The starting design is a 123-residue nanobody that sits against the surface loops of an F5/8 type C domain-containing protein from Pirellulaceae. Every structure here is a prediction, and every change in binding is a computer model's judgment, not a measurement.

The target sequence is MRTHALTLAAVILCSTTAMLAADDEAKPLPDNSNGLIKEFPGKLKFTCSSYWPTWGPEKAFDGNPVKSWFTARKDAAAFGTKPWVAVEFPQDVTVRRVTILANREPPWQIGYTILVGRLELLDAKGEVLFHRDDEVGGERMDMEVRPRKPIAGVRTVRFTSHKDEGDQNPYEDVAIGEMMVE

The nanobody starts as QVQLVESGGGLAQAGGSLRLSCAASGRILSDFPMAWFRQPPGKEREFVAAGYWKSSRYYYADSVKGRFTISRDNAKNTVYLQMNSLKPEDTAVYYCAAFERPEDSDPPVLSYWGQGTQVTVSS

Predicted complex (target, then binder):
């Protein structure tokens, strides 16, 4: 069995409309029944610093942690850039919890991890309402952020890599499997 | 193009060992993520193990972790799967695969697969 494709991706600053275009012995994945992403079907805007074709920013929000957003080559903190991915809601929302699941997409599970990142909750004017810098923990490098109280007035949730493994893989990129916003 | 040729399959008893080899030709394996997959009888192909080209880190499916070891010999352009403590559930056709992600392709993944080698583990 054989799959063949011939073209190369370019580094782009990207914007997409939410499509708007076994491991049975592993640790359980977090519950992905988040309420905010699913509350606005077809109305979310996904943006990112860059992506590989067919691994765009929407993959970070599709409820499938084994299908990831991947940056373009050299869009990684290891190469001096600030890779980021974001979701913009069609209206202000109140955010109680953000969970970021590390990339689990076979066969690229190792060498694409964001090690330190910044979560930002932004208002409609792009001003930061809340941020958290944190290390990704555990074998899967997952991250959970719970503000002390819910953050109202949020229009955009953005995650930016500050330290990563982009120089530890042959494609020189980084990925996350899922961002869950509740 | 990469051509992959597996060898080392066969019949083993439960608790036994086999070593699979995957020799590549056409391109240098050190530039690609490589993986082993398997297809048990009547089931879909499932991930077994992957090697990472710049480090000694490896990822294993939980069902084989601690029993199987993937390794590489870049000078021989060859990837290995050492299978210890074999169980009847390990019975499958084992495939070696190499993956290339071109930056702008649609579809973006080139995958190169061997023809597979049968491993049968009897109780």
């Amino acid at each position: 069995m054989r799959t063949h494709a011939l073209t190369l991706a370019a580094v782009i600053l990207c914007s997409t409309t939410a499509m708007l275009a076994a491991d049975d012995e592993a640790k359980p994945l977090p519950d992905n029944s988040n309420g905010l992403i699913k509350e606005f079907p077809g109305k979310l805007k996904f943006t990112c610093s860059s992506y590989w074709p067919t691994w765009g920013p929407e993959k970070a929000f599709d409820g499938n942690p084994v299908k990831s957003w991947f940056t373009a080559r050299k869009d990684a903190a290891a190469f001096g850039t600030k890779p980021w991915v974001a979701v913009e809601f069609p209206q202000d929302v109140t955010v109680r919890r953000v969970t970021i699941l590390a990339n689990r997409e076979p066969p690229w599970q190792i060498g694409y991890t964001i090690l330190v990142g910044r979560l930002e909750l932004l208002d409609a004017k792009g001003e930061v309402l809340f941020h958290r810098d944190d290390e990704v923990g555990g074998e899967r490098m997952d991250m959970e952020v719970r503000p002390r109280k819910p953050i109202a007035g949020v229009r955009t949730v953005r995650f930016t890599s500050h330290k990563d493994e982009g120089d530890q893989n042959p494609y020189e990129d980084v990925a996350i499997g899922e961002m869950m916003v509740e | 193009q990469v051509q992959l040729v597996e060898s080392g399959g066969g019949l083993a008893q439960a608790g036994g060992s086999l070593r699979l080899s995957c020799a590549a030709s056409g391109r240098i394996l050190s530039d690609f993520p490589m993986a082993w997959f398997r297809q048990p009888p009547g089931k879909e192909r499932e991930f077994v193990a992957a090697g990472y080209w710049k480090s000694s880190r490896y990822y294993y499916a939980d069902s084989v972790k601690g029993r199987f070891t993937i390794s590489r010999d870049n000078a021989k352009n060859t990837v290995y799967l050492q299978m210890n403590s074999l169980k009847p559930e390990d019975t499958a056709v084992y495939y070696c695969a190499a993956f290339e992600r071109p930056e702008d392709s649609d579809p973006p993944v080139l995958s190169y697969w061997g023809q597979g080698t049968q491993v049968t583990v009897s109780s």

Numbering runs sequentially along each chain, not by an antibody scheme. The binder's CDR1 rests P33 against target W108, P170 and Y171. In CDR2, Y52 hydrogen-bonds to the backbone of target Q168 and N169, R57 pairs with target E165, and Y59 lies along target Q109 and I110. In CDR3, F99 meets target P107, and R101 forms a salt bridge with target D173. Substitutions always refer to the binder, and each trial is compared with the parent sequence, the best design so far.

Does K54G/F99I/P102E/S111V improve binding, or is it a liability? It's a predicted liability. In the parent, binder F99 leans against target P107, while the other three positions make little or no contact. Losing that aromatic ring may be the cost, but the variant cannot be placed reliably, so there are no new contacts to check.

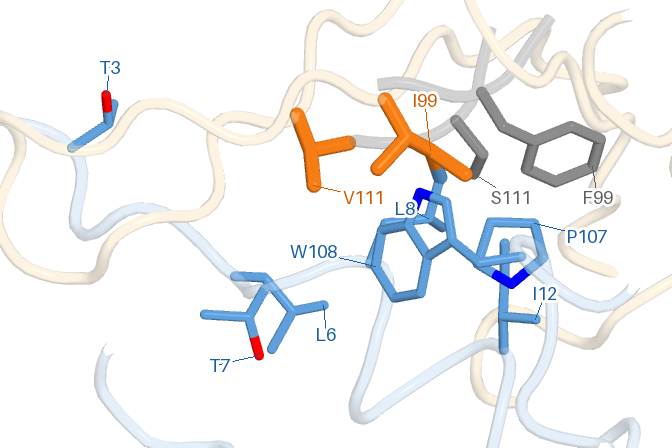
F99I and S111V near target P107 and W108, with old side chains in gray, new ones in orange and target residues in blue. In every panel, a dashed line is a polar contact in that particular model; the discussion ignores those that don't recur across predictions.

Does F32Y/Y58F/R101L/D104W bind less or more avidly than the parent sequence? Less avidly, by prediction, and with no clear placement. Binder R101 lies among target W52, W108 and Y171 and pairs its charge with D173. Leucine cannot make that salt bridge, a plausible cause, though the trial also replaces binder D104, which hydrogen-bonds to target T7.

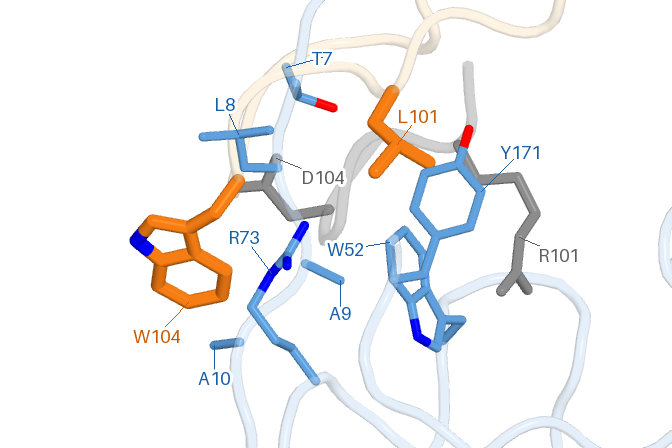
R101L and D104W, overlaid on the parent's pose, with target T7, W52, R73 and Y171.

Is R57N/F99W bad news for binding? Yes, the model says so, and the geometry becomes uncertain. Asparagine is too short and lacks the charge to reproduce binder R57's salt bridge with target E165, while tryptophan needs more room beside target P107. Either could be responsible.

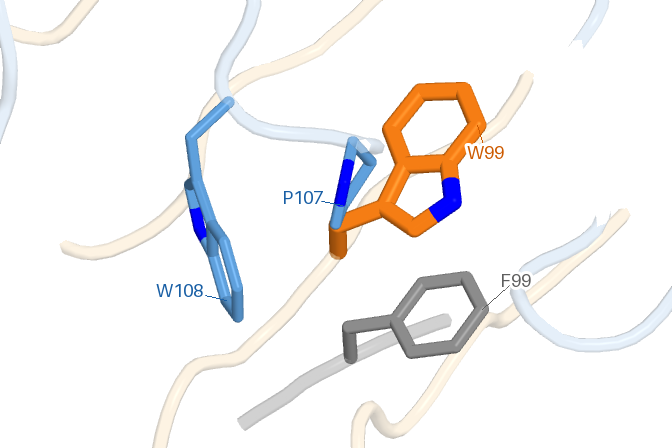
F99W beside target P107 and W108.

How would you describe the impact of Y52W/F99V? Negative, the model predicts. Tryptophan lacks the hydroxyl that binder Y52 can offer the backbone of target Q168 and N169, and valine gives target P107 less surface. Without a dependable structure for the variant, the two effects cannot be separated.

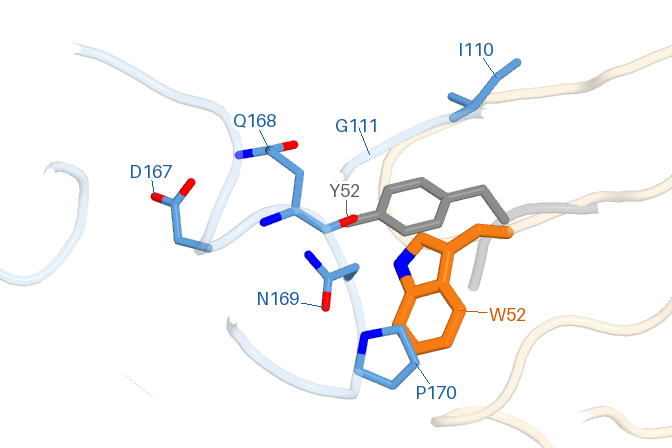
Y52W, overlaid on the parent's pose, with target I110, Q168, N169 and P170.

Does D31E/Y52W/R101K/P108G help binding or hurt it? It helps, in the model, and becomes the parent sequence. Binder K101 keeps arginine's aromatic neighbors and its salt bridge to target D173, adding contact with target W55 and a backbone hydrogen bond to Y171. Lysine's slimmer tip may suit this ring-lined spot.

Binder W52 gives up tyrosine's hydrogen bonds but reaches target P170, so Y52W can be part of a gain after all. Binder E31 only brushes the target, and G108 lets go of target P53, T54 and W55. As the nanobody resettles, its F99 picks up target W108. No one substitution can claim the credit.

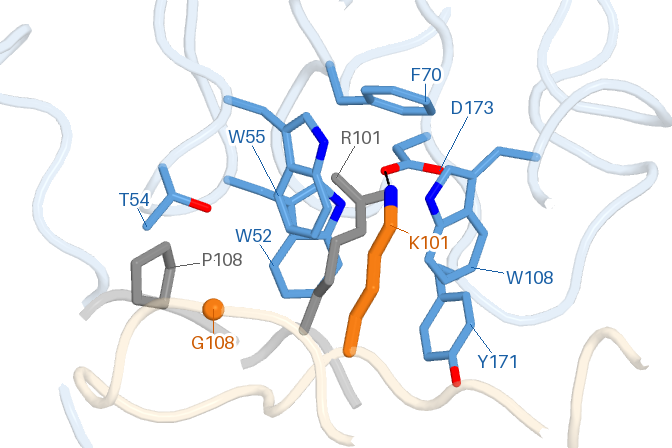
R101K and P108G with target W52, W55, W108, Y171 and D173.

Is P33I/F99V a more or less avid binder than its parent? Less avid, as computed, with no trustworthy pose. Binder P33 and F99 both touch target W108, so enlarging one and shrinking the other may spoil the fit around that ring, even though both remain hydrophobic.

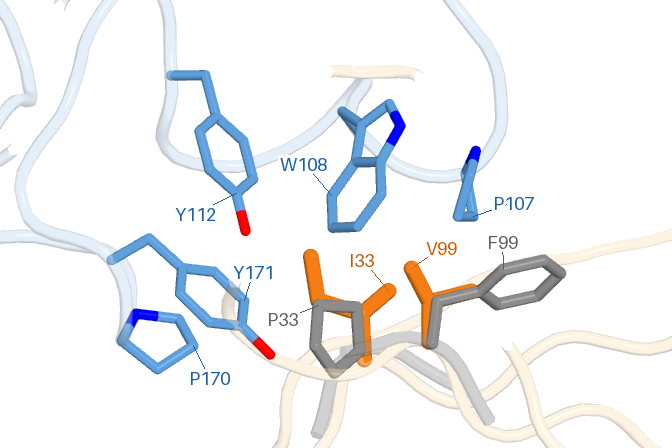
P33I and F99V, overlaid on the parent's pose, with target P107, W108, P170 and Y171.

Does P33R/R57Q/Y59D/G108D spell trouble? Yes, a large predicted loss, and the binder's position is left unresolved. A long, charged arginine replaces binder P33 against the rings of target W108, P170 and Y171. Meanwhile the salt bridge to target E165 loses its positive partner, and an acid replaces the tyrosine against target I110. These mismatches probably add up.

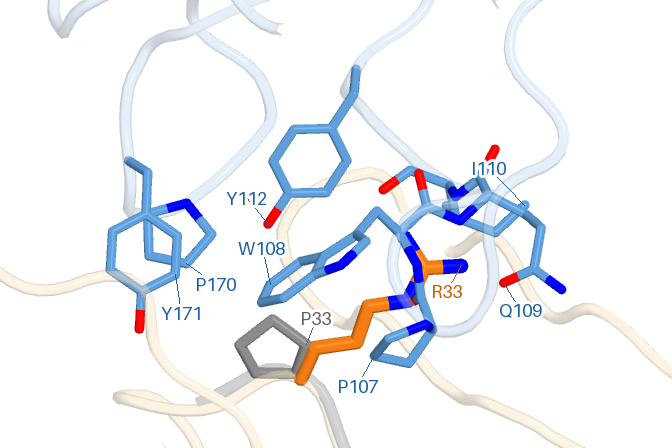
P33R, overlaid on the parent's pose, with target W108, P170 and Y171.

What does R57G/P107I do to binding? It is predicted to weaken it, and no convincing complex emerges. Glycine removes the side chain with which binder R57 covers target I110 and pairs with E165. That seems the likelier culprit, although the binder's P107, which touches target P53, changes too.

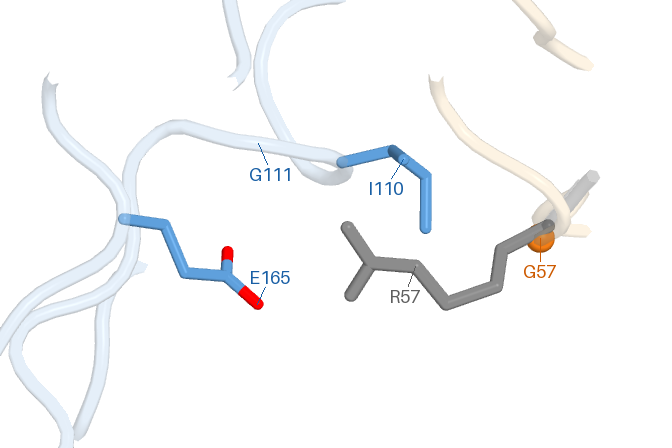
R57G, overlaid on the parent's pose, with target I110, G111 and E165.

Is E31Y/F99Y/P102Y/D104L an asset or a liability? A serious liability, by prediction. Binder positions 31, 102 and 104 only graze the target, whereas F99 sits against target P107 and W108, where an added hydroxyl may lack a partner. The variant finds no reliable placement, so the contacts cannot explain the size of the drop.

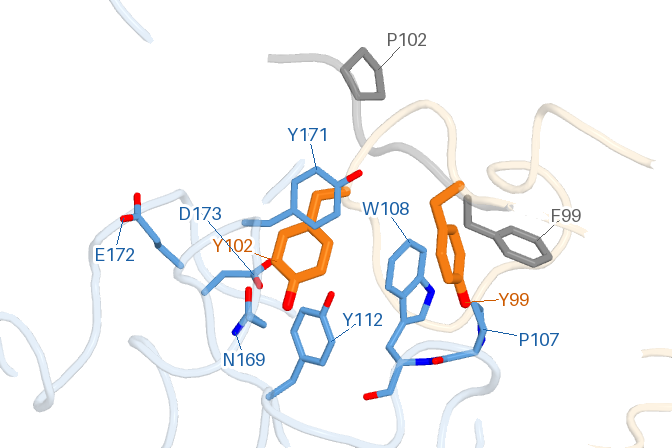
F99Y and P102Y, overlaid on the parent's pose, with target P107, W108, Y171 and D173.

Does W52S/Y59Q hold the target less or more tightly? Less tightly, in the model. Binder S52 touches target I110 but abandons Q168, N169 and P170, while Q59 keeps tyrosine's neighbors, target Q109 and I110. The nanobody moves, so its W53 and K54 gain target N169 and Q168, but its F47 and A50 lose target P106 and P107. Two small polar side chains apparently make poor replacements for two broad rings.

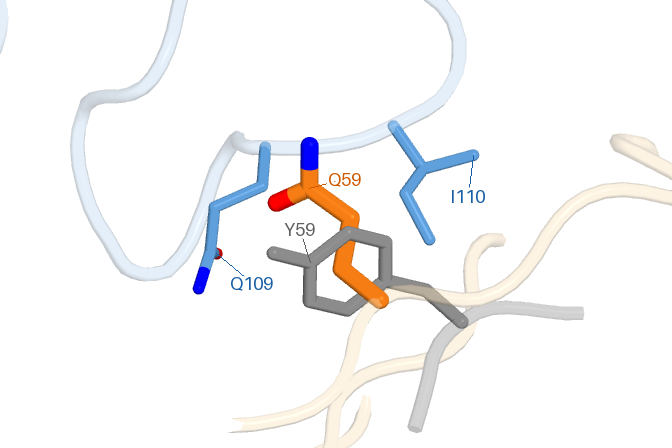
Y59Q beside target Q109 and I110.

Is P33V/E103P bad news? No, it's predicted good news, and both substitutions carry forward. In a slightly different set of contacts, binder V33 keeps target W108 and P170 and trades Y171 for P107. A compact hydrophobe seems to suit this spot, and the earlier isoleucine came with F99V, so it was never judged alone. Binder P103 gives up a salt bridge to target R73 and merely brushes target W52, though proline may usefully stiffen CDR3.

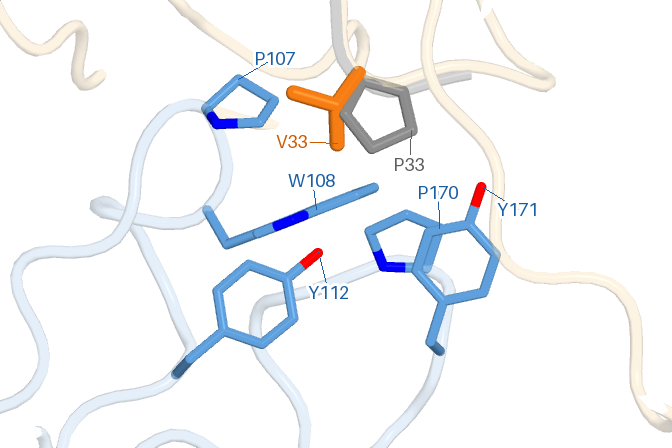
P33V, with the old binder overlaid on the new pose, near target P107, W108 and P170.

What is the effect of Y59F/F99V? The predicted effect is negative. In the current parent, binder Y59 also touches target M19 and hydrogen-bonds to its backbone. Phenylalanine loses both interactions but keeps target Q109 and I110. Binder V99 retains its predecessor's contacts, yet the nanobody shifts: its V33 gains target Y171 while its K101 loses the backbone hydrogen bond to that residue. The missing hydrogen bonds may account for the decline.

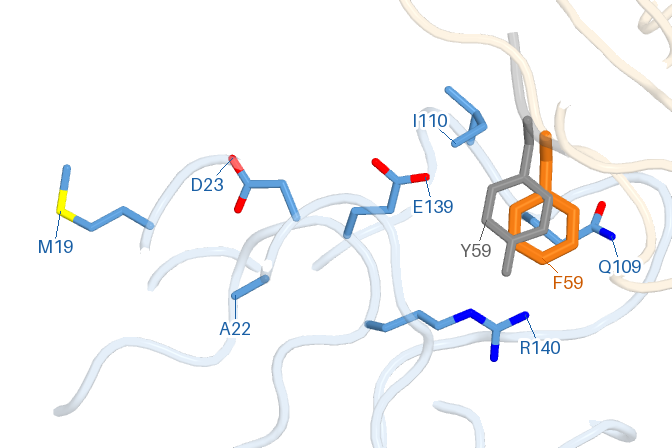
Y59F with target M19, Q109 and I110.

Does V33Y/W52D improve binding or undermine it? It undermines it badly, according to the model, which cannot settle on a pose. Tyrosine probably crowds the space binder V33 fills among target P107, W108 and P170. Aspartate puts a small, charged group where binder W52 spreads over target Q168, N169 and P170.

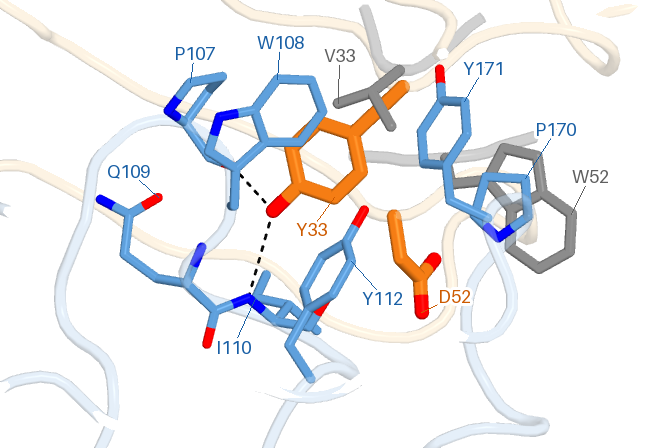
V33Y and W52D with target P107, W108, P170 and Y171.

Does R57Y/Y59R/K101T/S105D bind less or more avidly? Far less avidly, by prediction, with no credible placement. The trial removes the positive partners of both target E165 and D173. Threonine is also likely too short to follow binder K101 among target W52, W55, F70, W108 and Y171. The new arginine at binder position 59 evidently does not make up the loss.

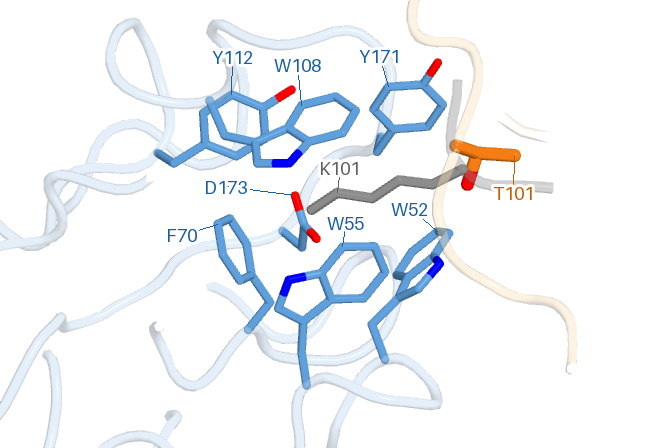
K101T, overlaid on the parent's pose, with target W52, W55, F70, W108, Y171 and D173.

Is E100V/V109E a setback? No, it's a computed gain, and this is the new parent sequence. Binder V109 had by now lost steady contact, whereas E109 lies against target W55 and W108 and hydrogen-bonds to the latter. That may outweigh having the like charge of target E105 nearby. Binder V100 touches target Y171 more lightly than glutamate did, but the pose adjusts and binder E31 settles onto target P170 and Y171, with a backbone hydrogen bond to Y171.

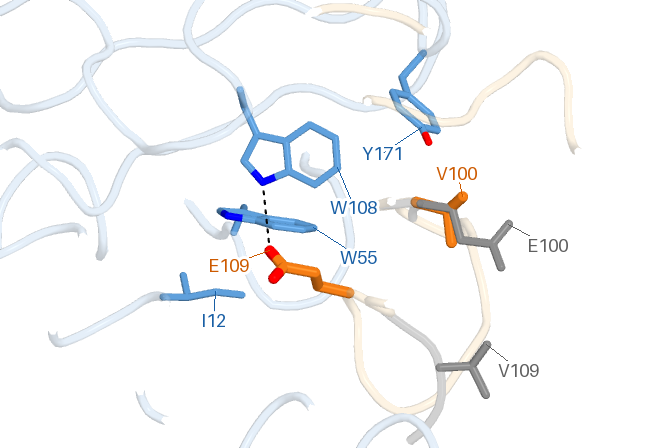
V109E and E100V, with the old binder overlaid on the new pose, near target W55, W108 and Y171.

How does S55G/P107E affect binding? Favorably, the model predicts, so both are kept. Neither binder position had a steady contact, and afterward E107 only skims target T54, so local contacts explain little. The benefit may come from altered loop shape. As the nanobody repositions, its W52 gains target W108 and I110 and hydrogen-bonds to the I110 backbone. Binder A50 loses target P107, and binder E109 keeps only its hydrogen bond at target W108.

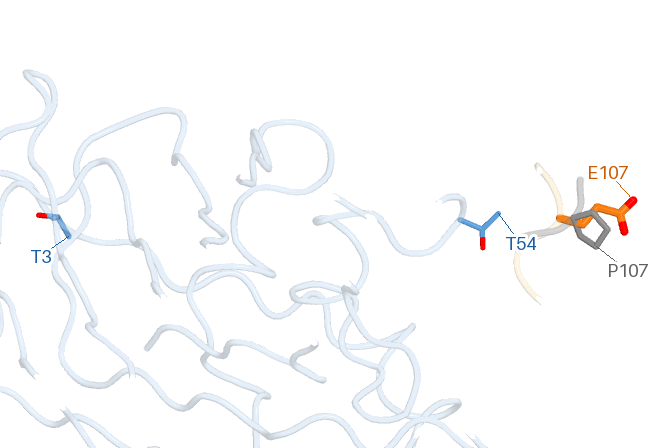
P107E near target T3 and T54.

That design is the best overall, with a confidently modelled interface and far better predicted binding than the start. It carries D31E/P33V/Y52W/S55G/E100V/R101K/E103P/P107E/P108G/V109E.

The final sequence is QVQLVESGGGLAQAGGSLRLSCAASGRILSEFVMAWFRQPPGKEREFVAAGWWKGSRYYYADSVKGRFTISRDNAKNTVYLQMNSLKPEDTAVYYCAAFVKPPDSDEGELSYWGQGTQVTVSS

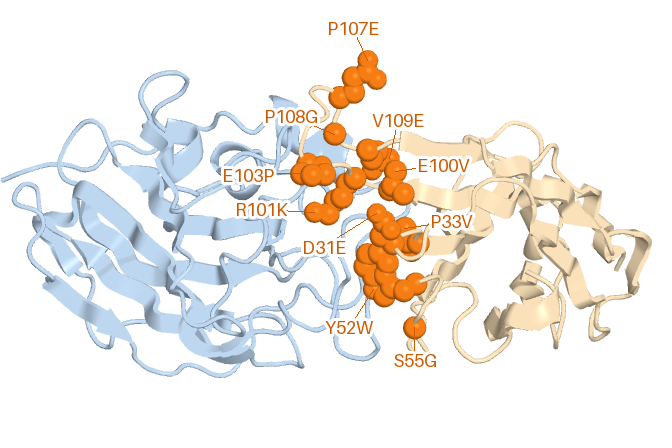
The final complex, with the target in pale blue, the binder in pale orange and side chains that differ from the start as orange spheres.

So what does this target want? The predictions favor close cover of its ring-rich loops, especially P107, W108, P170 and Y171. On the binder, that means a compact hydrophobe such as valine at 33, a broad tryptophan at 52 and phenylalanine at 99, with framework F47 against target P106 and P107 and tyrosine at 59 along target Q109 and I110. They also favor two long, positive side chains: lysine at 101, reaching through the aromatic cluster to target D173, and arginine at 57, pairing with target E165. At the edges, binder E31 meets target Y171 and binder E109 hydrogen-bonds to target W108.

The predictions disfavor bulk or charge at binder position 33, small polar residues at 52 and the loss of either positive charge, and every variant that replaces F99 or Y59 falls behind. Because substitutions always came in groups, these preferences are inferences. The safest course they suggest is to preserve those central contacts and vary the loop positions around them.